# Changing a minibinder against cytochrome c, design by design

The target was cytochrome c from Alphaproteobacteria.

Target sequence: MSRLPAYRATIRPLTLRGTLCVLAAALAATPAFAAGDLEAGRKKARMCQVCHGLDGIGKNPDVPNLAGESPQYITRQLKAFRSGERTHAQMSIIAKGLSDEDIANVATYYSKIKVEVTLP

Starting binder sequence: QPSPEYLMSQYIIKRGLVKYFLKNPSTNPEVQAYVNKSIPELKKEREELFAKFTPEQKKELEQKEKKTDERIKRESELQ

The two are predicted to dock like this:
Amino acid sequence: MSRLPAYRATIRPLTLRGTLCVLAAALAATPAFAAGDLEAGRKKARMCQVCHGLDGIGKNPDVPNLAGESPQYITRQLKAFRSGERTHAQMSIIAKGLSDEDIANVATYYSKIKVEVTLP
Amino acid sequence: QPSPEYLMSQYIIKRGLVKYFLKNPSTNPEVQAYVNKSIPELKKEREELFAKFTPEQKKELEQKEKKTDERIKRESELQ
């Protein structure tokens, strides 16, 4: 036989205004990973230019090109160097000097360099 | 055994990093402390590399340094 939940508990919660304030607060959260600024990235690339050039073409043995590279890949690698998940004698030092904003900016700059390819 | 060209490139890289860090201090104290620790290590490694070069290789290194400095200057003027 069925139970009768005689709840007359006034679960008349706060007004619609209270829920709207909570939703407004949630909408104020901005994403931390906005795309970088091209001009700021070009300036920050001075940190990279000895090895990678401002043209994004590696200037030394074992230095990869960055020109036209995926900005997501550049970002992931710079964060890995900074955290110590990836190590390299020079890049581990360089990456320590980069904020998240710097990483986004330099990744944007190098990724927007146009590359043309000639097959061998 | 690494080639003379590779060792010269390592010298030039370490020279360039030291110059950059001295000219561009970080506003983040933890980053700057790490950089300050790294500078004398980079200088020592650079000196150890230089000591391995023959007189002919030191002349070649000077030419590579000049070309590198000229490239960096040109790149800076384009900004």

All structures and binding effects described here came from computation, not measurement.

## 1. F21L, R71L and I72K

The F21L, R71L and I72K changes seemed to hurt predicted binding badly. In the parent sequence, R71 on helix 3 hydrogen-bonded to the backbone of target Q49 and V50, I72 rested against target Q49, and F21 on helix 1 met target I93. The variant could not be placed reliably on the target and was dropped. Leucine cannot make arginine's side-chain hydrogen bonds, which offered one possible explanation.

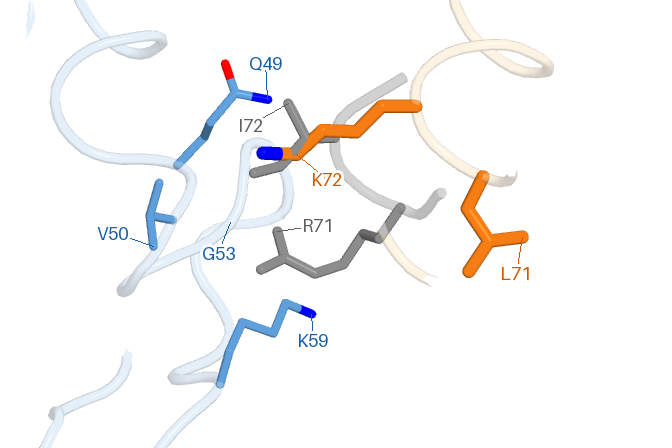
R71L and I72K laid onto the parent's pose near target Q49, V50 and K59, with old side chains gray, new ones orange and target residues blue. Here and below, any dashes link polar atoms that lie close in one sampled model; the text counts only contacts that most of the models share.

## 2. I13F, Y20Q and Y34E

With I13F, Y20Q and Y34E, the binder was predicted to grip the target about the same. The larger F13 kept target C51 and N60, left Q90 and reached V50 and V63. Binder Q20 retained target M47 but lost R46, while binder E34 gave up target I93 and only grazed K96. Binder Y6 also gained packing against target D62, and S9 a hydrogen bond to target N60. Gains and losses may have cancelled, and the parent sequence stayed.

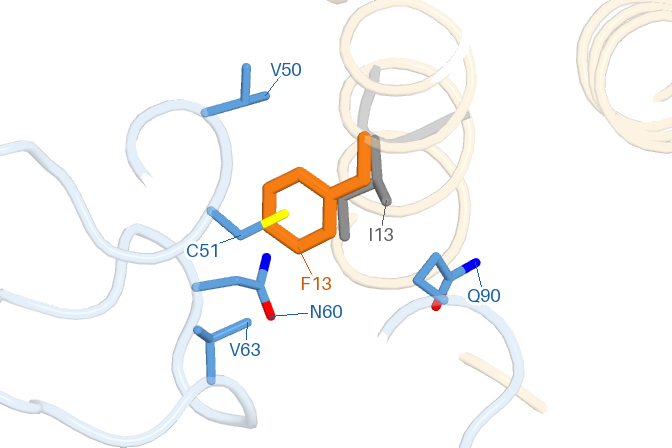
I13F among target V50, C51, N60, V63 and Q90.

## 3. Y20A and E75V

Y20A and E75V probably left the binder holding far less tightly, according to the prediction. Binder Y20 had lain against target R46 and M47, and E75 had hydrogen-bonded to target Q49 and the backbone of L54. Alanine removed the ring, and valine offered no polar side chain. Either loss could have mattered, but no dependable bound structure emerged. Neither change was kept.

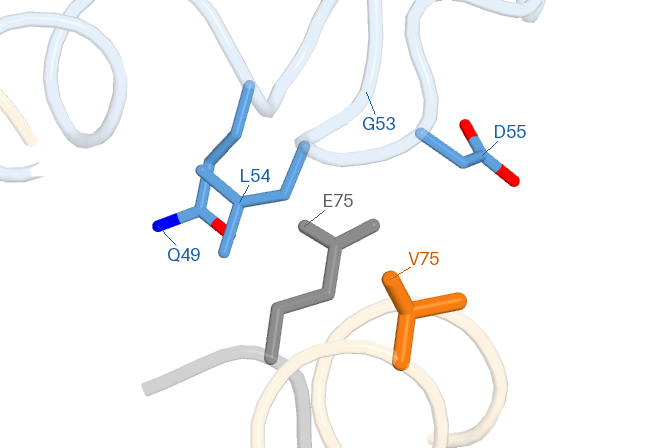
E75V beside target Q49, G53, L54 and D55.

## 4. Y34F and R71E

Predicted binding, given Y34F and R71E, dropped steeply. Y34F removed a hydroxyl from the ring that had touched target I93 and K96. R71E might have looked attractive near the target's positive K59, but glutamate cannot donate hydrogen bonds to backbone carbonyls as arginine can. That loss was a plausible cause, although the variant's position was too uncertain to confirm it. The parent sequence stood.

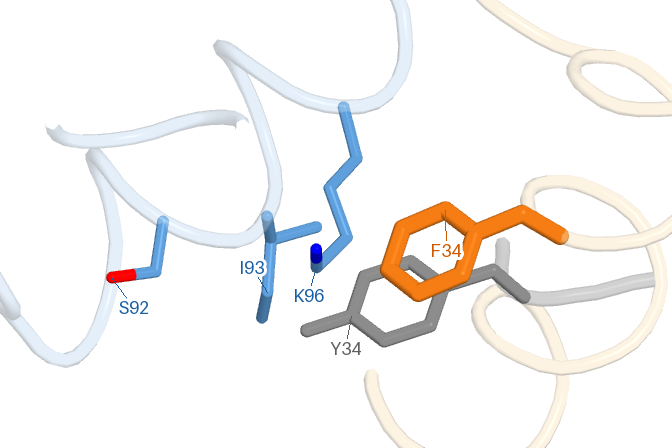
Y34F near target S92, I93 and K96.

## 5. Y20A, S38Y and Q79E

Once Y20A, S38Y and Q79E were made, the binder was expected to bind about as before. Binder A20 still touched target M47, though not R46, and Y38 met target I93 as the serine had. At the binder's C-terminus, E79 traded a hydrogen bond to the target's R42 backbone and packing against L54 for a salt bridge with R46. The design was not kept, but its tolerance of Y20A pointed toward E75V as the likelier problem in design 3.

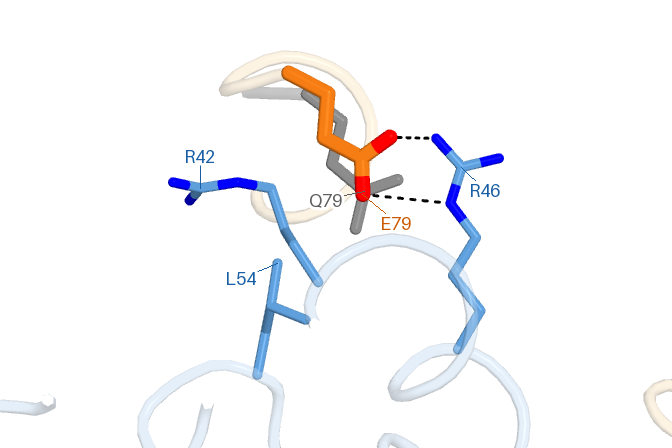
Q79E with target R42, R46 and L54.

## 6. V31D

The binder with V31D underperformed the parent sequence in predicted binding. V31, on helix 2, had nestled against target K96 and G97, whereas aspartate hardly reached either. A nearby lysine did not guarantee a salt bridge, and this spot appeared to prefer nonpolar packing to a charge that is costly to remove from water. Valine stayed.

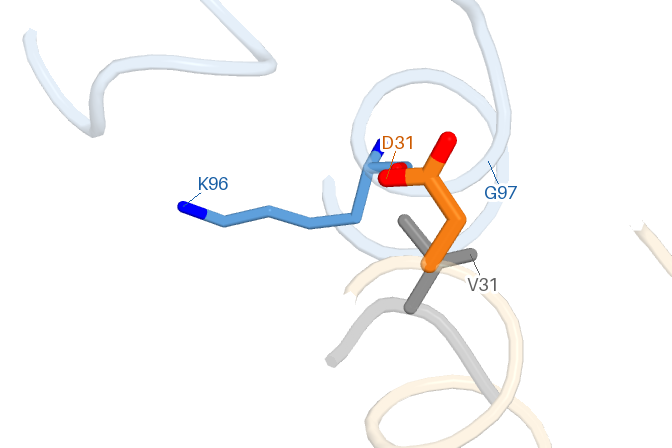
V31D next to target K96 and G97.

## 7. S38N, R71E and Q79R

The S38N, R71E and Q79R changes seemed to do severe harm to computed binding. No trustworthy complex emerged, and the design was discarded. Binder S38 had touched target I93, and Q79R put a positive charge where the binder had met target R42. Either change might have contributed, but the recurring suspect was the loss of binder R71 and its hydrogen bonds to the target backbone.

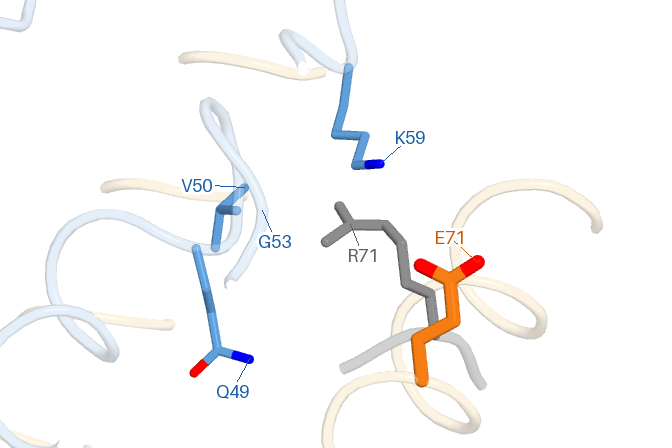
R71E laid onto the parent's pose beside target Q49, V50, G53 and K59.

## 8. Y20F

With Y20F, the modelled binder gripped the target worse. Phenylalanine lay against target R46 and M47 just as tyrosine had, so the contacts did not explain the decline. Nor was the hydroxyl strictly required, since glutamine and alanine had been tolerated here alongside other changes. The parent sequence kept its tyrosine.

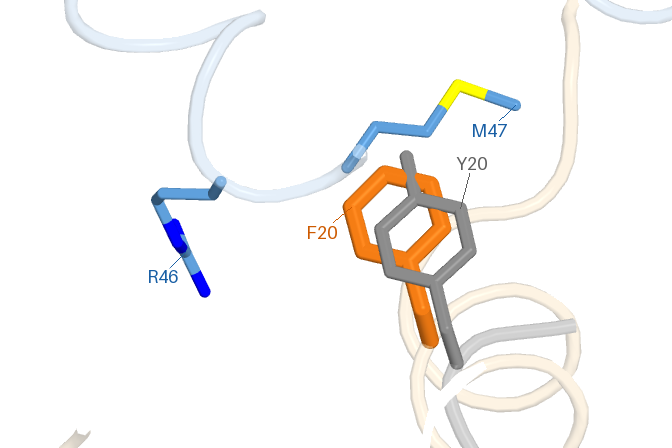
Y20F against target R46 and M47.

## 9. F21L and S76T

F21L and S76T probably left the binder attached more tightly, as computed. L21 preserved the hydrophobic contact with target I93 using a smaller side chain. T76, on helix 3, only brushed target R46 and Q49, like the serine before it, and binder Y20 lost its packing against target R46. These contacts gave no clear reason for the gain, and neither change could be credited alone. Both entered the parent sequence.

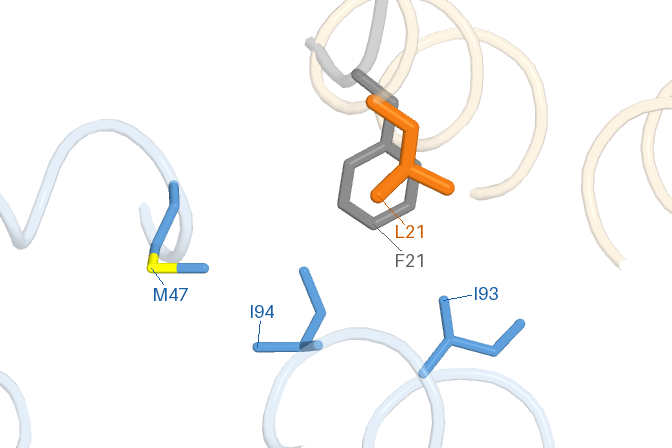
F21L near target M47, I93 and I94.

## 10. K23E

Predicted binding, given K23E, stayed level. Neither lysine nor glutamate at this helix 1 position made lasting contact with the target, which probably explained why even a charge reversal mattered so little. The change was not carried forward.

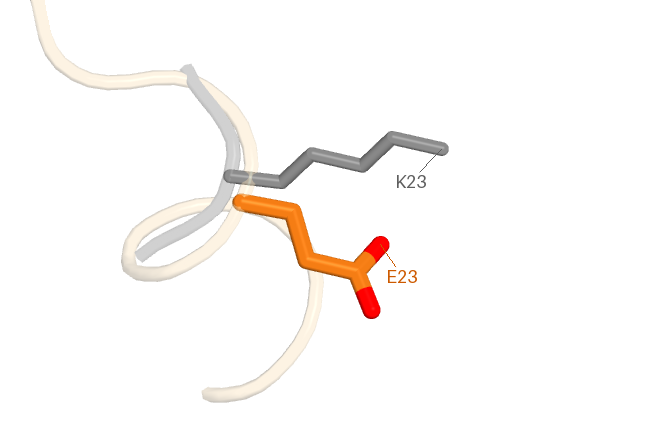
K23E, with no target residue close enough to be drawn.

## 11. Y20L, R71S and E75D

Once Y20L, R71S and E75D were introduced, the binder was predicted to bind far more loosely. In the parent sequence, Y20 touched target M47, while R71 and E75 hydrogen-bonded to the target at Q49, V50 and L54. Serine and aspartate are polar, but may have been too short to span the same gaps. No reliable placement was available to check this, and the design was set aside.

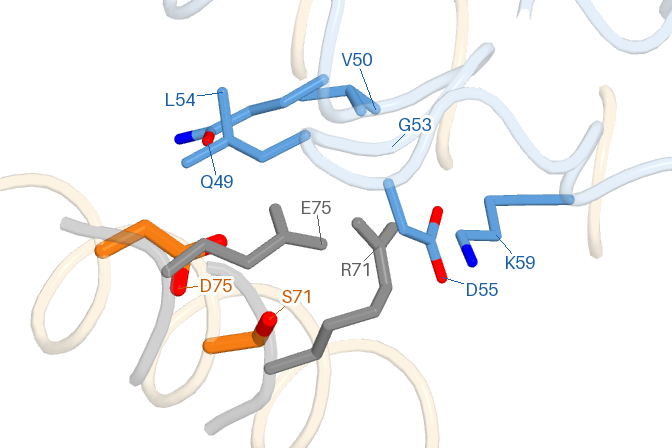
E75D and R71S near target Q49, V50, L54, D55 and K59.

## 12. S9T, Y20I and I72H

The binder with S9T, Y20I and I72H fell far short of the parent sequence in computed binding. S9 had contacted target N60, Y20 target M47, and I72 target Q49 and V50. The new contacts could not be established. Threonine and isoleucine branch close to the backbone and might have crowded helix 1, while histidine made a nonpolar contact site more polar. None of the changes was retained.

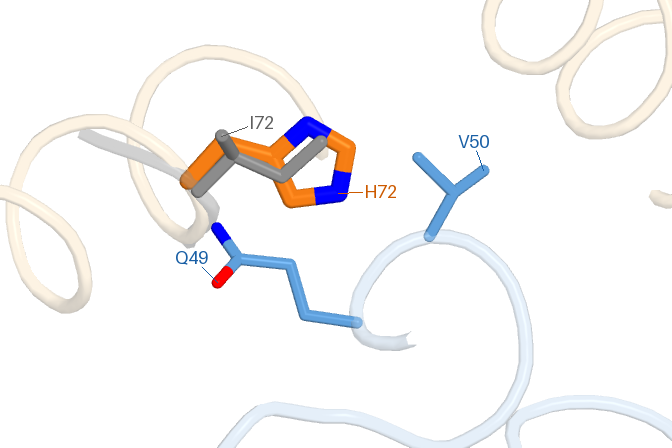
I72H beside target Q49 and V50.

## 13. E75Q and Q79F

The E75Q and Q79F changes seemed to weaken predicted binding greatly. E75Q removed a negative charge near target D55, but also altered the group that hydrogen-bonded to target Q49 and L54. Q79F put a nonpolar ring in place of a residue that had hydrogen-bonded to target R42 and R46. The binding arrangement was left unresolved, so disrupted polar contacts could only be suspected. The parent sequence was unchanged.

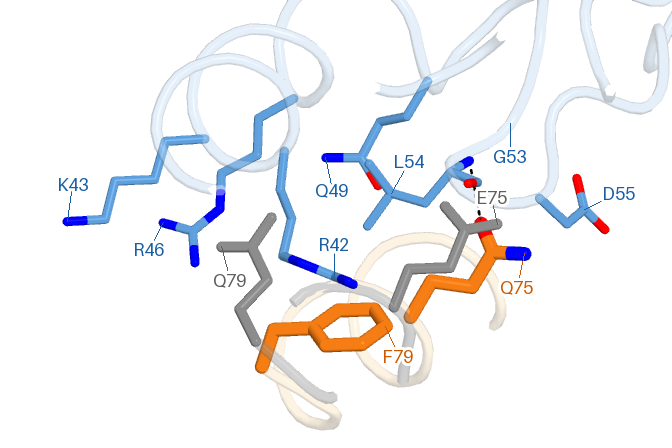
E75Q and Q79F with target R42, R46, Q49, L54 and D55.

## 14. L17R and E75D

With L17R and E75D, the binder was expected to grip the target far worse. L17, on helix 1, had sat against target Q90, I93 and I94, a largely nonpolar patch that would ordinarily suit arginine poorly. E75D kept its charge but shortened the reach toward target Q49 and L54. Either could have explained why no convincing complex was found, and both were dropped.

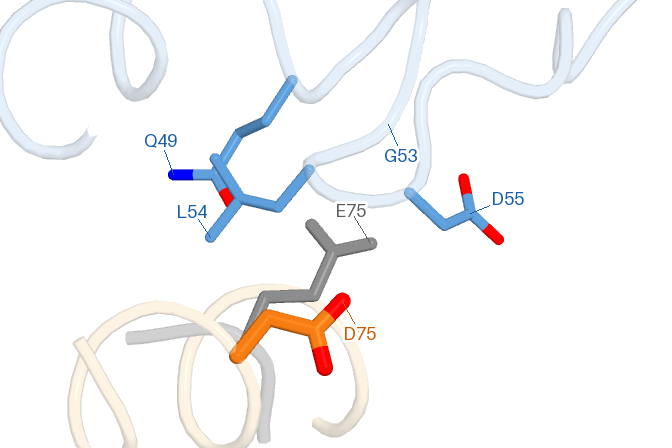
E75D near target Q49, G53, L54 and D55.

## 15. Y6I, K14T and L17M

Y6I, K14T and L17M probably left the modelled binder bound less tightly. Binder Y6 had covered target P61 and D62, but I6 merely skimmed D62. M17 kept leucine's partners, and position 14 stayed marginal to target Q90. Elsewhere, binder E5 picked up target P61, while I72 lost target Q49. Losing the aromatic ring was a plausible cost, though it was not tested alone. The design was not kept.

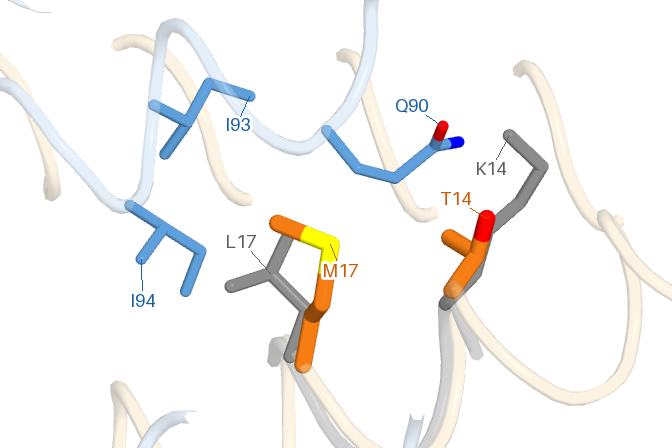
L17M and K14T beside target Q90, I93 and I94.

## 16. T68Y

Predicted binding, given T68Y, rose. Threonine at this helix 3 position had made no lasting contact, whereas the longer tyrosine hydrogen-bonded to target N60.

More distant contacts shifted too. Binder Y20 regained target R46, N28 hydrogen-bonded to the backbone of target K96, and E30 leaned against that lysine. Meanwhile, binder Y34 lost target K96, and S38 and L42 lost target I93. The benefit could have come from tyrosine's own bond or from this wider adjustment. T68Y joined the parent sequence.

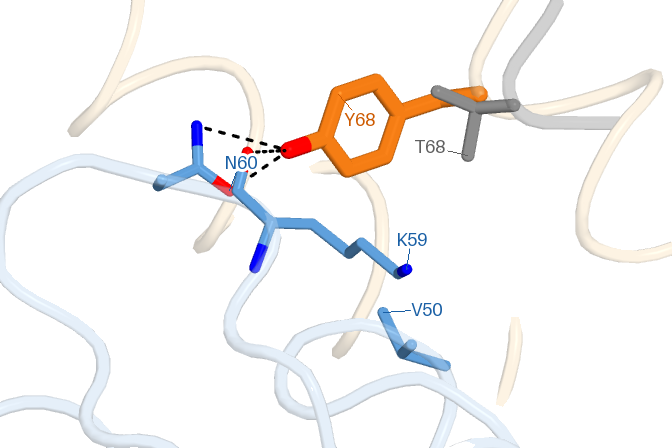
T68Y with target V50, K59 and N60.

## 17. K14I and L17I

Once K14I and L17I were in place, the binder bound much more loosely in the prediction. Position 14 still scarcely met target Q90, while I17 kept Q90 but lost target I94. Binder N28 and E30 let go of target K96, and I13 of target Q90, despite new packing by binder Y6, Y34 and S38. Isoleucine branches closer to the backbone than leucine and may have fitted this patch poorly, although K14I could have contributed. Both were rejected.

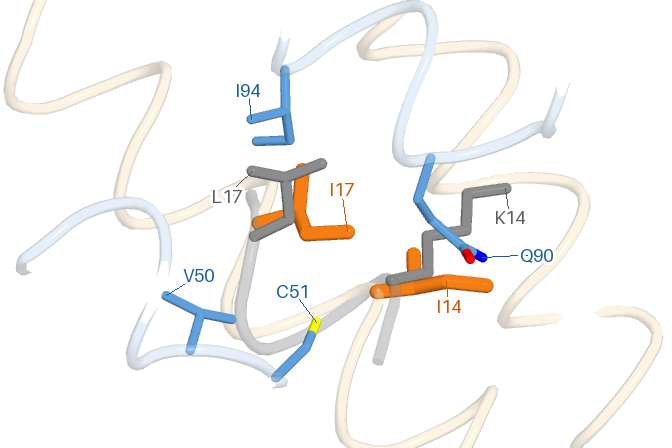
L17I and K14I near target V50, C51, Q90 and I94.

## 18. E75R and L78D

The binder with E75R and L78D trailed the parent sequence by a wide margin in predicted binding. E75 had lain against target G53 and L54 and hydrogen-bonded to the L54 backbone, while the backbone of binder L78 had bonded to target R42. The new charges looked complementary to target D55 and R42, yet no credible placement resulted. Glutamate's hydrogen-bonding geometry may have mattered more than charge matching. The parent sequence stayed.

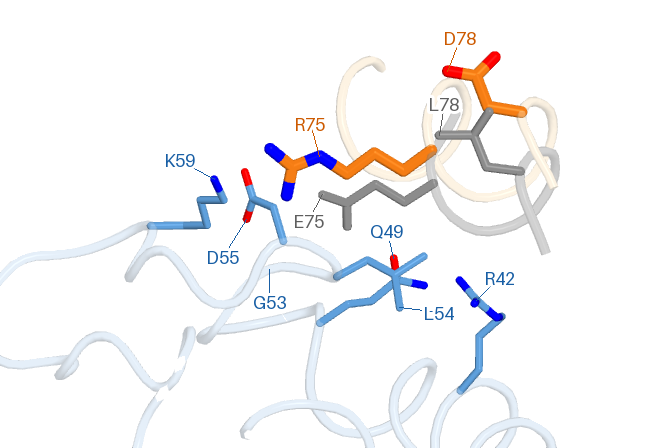
E75R and L78D with target R42, Q49, L54 and D55.

## 19. I39A, Y68T and T76R

The I39A, Y68T and T76R changes seemed to help predicted binding. Position 39, on helix 2, had no persistent target contact before or after. Y68T restored the original threonine and gave up the hydrogen bond to target N60. T76 had by now been hydrogen-bonding to target Q49, whereas R76 only brushed target R46 and Q49.

Binder E75 regained its hydrogen bond to target Q49, while I13 lost target C51 and I72 lost target Q49. The restored bond may have helped, but the contacts did not clearly explain the gain. All three changes were carried forward.

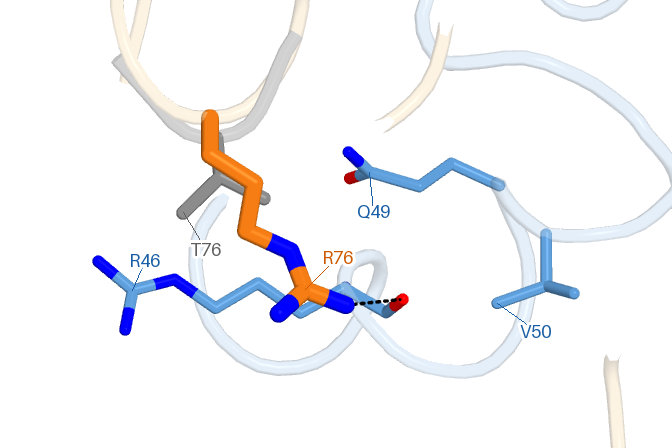
T76R beside target R46, Q49 and V50.

## The resulting binder

Design 19 was the best overall, with far better predicted binding than the start and a confidently modelled interface. Its net changes were F21L, I39A and S76R, none of which had been tested alone.

Final binder sequence: QPSPEYLMSQYIIKRGLVKYLLKNPSTNPEVQAYVNKSAPELKKEREELFAKFTPEQKKELEQKEKKTDERIKRERELQ

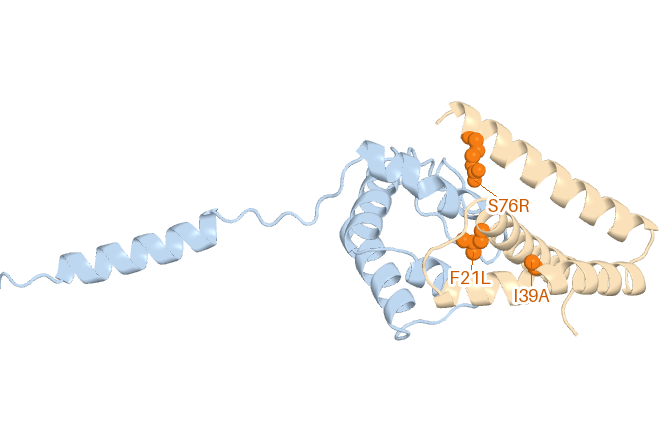
The whole final complex, with the target pale blue, the binder pale orange and side chains that differ from the start as orange spheres.

## What this target wanted from a binder

The predictions favored long, hydrogen-bonding side chains on helix 3. Binder R71 engaged the backbone of target Q49 and V50, and E75 engaged target Q49 and the L54 backbone. Every design that replaced either fared far worse, although each carried other changes too. Binder Q79 extended this polar network to target R42 and Q49, and glutamate was tolerated there in one combination.

On helices 1 and 2, the predictions favored well-fitted nonpolar packing. Binder I13 met target N60, V63 and Q90; L17 met target Q90 and I94; and Y20 met target R46, M47 and V50. Binder V31 and Y34 covered target I93. Polar contacts completed the final interface, with binder Q10 hydrogen-bonding to target D62, N28 to the backbone of target K96, and E30 forming a salt bridge with that lysine.

The predictions argued against shortening, neutralizing or reversing the charged side chains at binder positions 71 and 75, and against aspartate at 31. They also favored keeping leucine at 17 and tyrosine over phenylalanine at 20. Above all, they favored preserving hydrogen bonds to the target backbone and close packing over adding a charge merely because an opposite one lay nearby.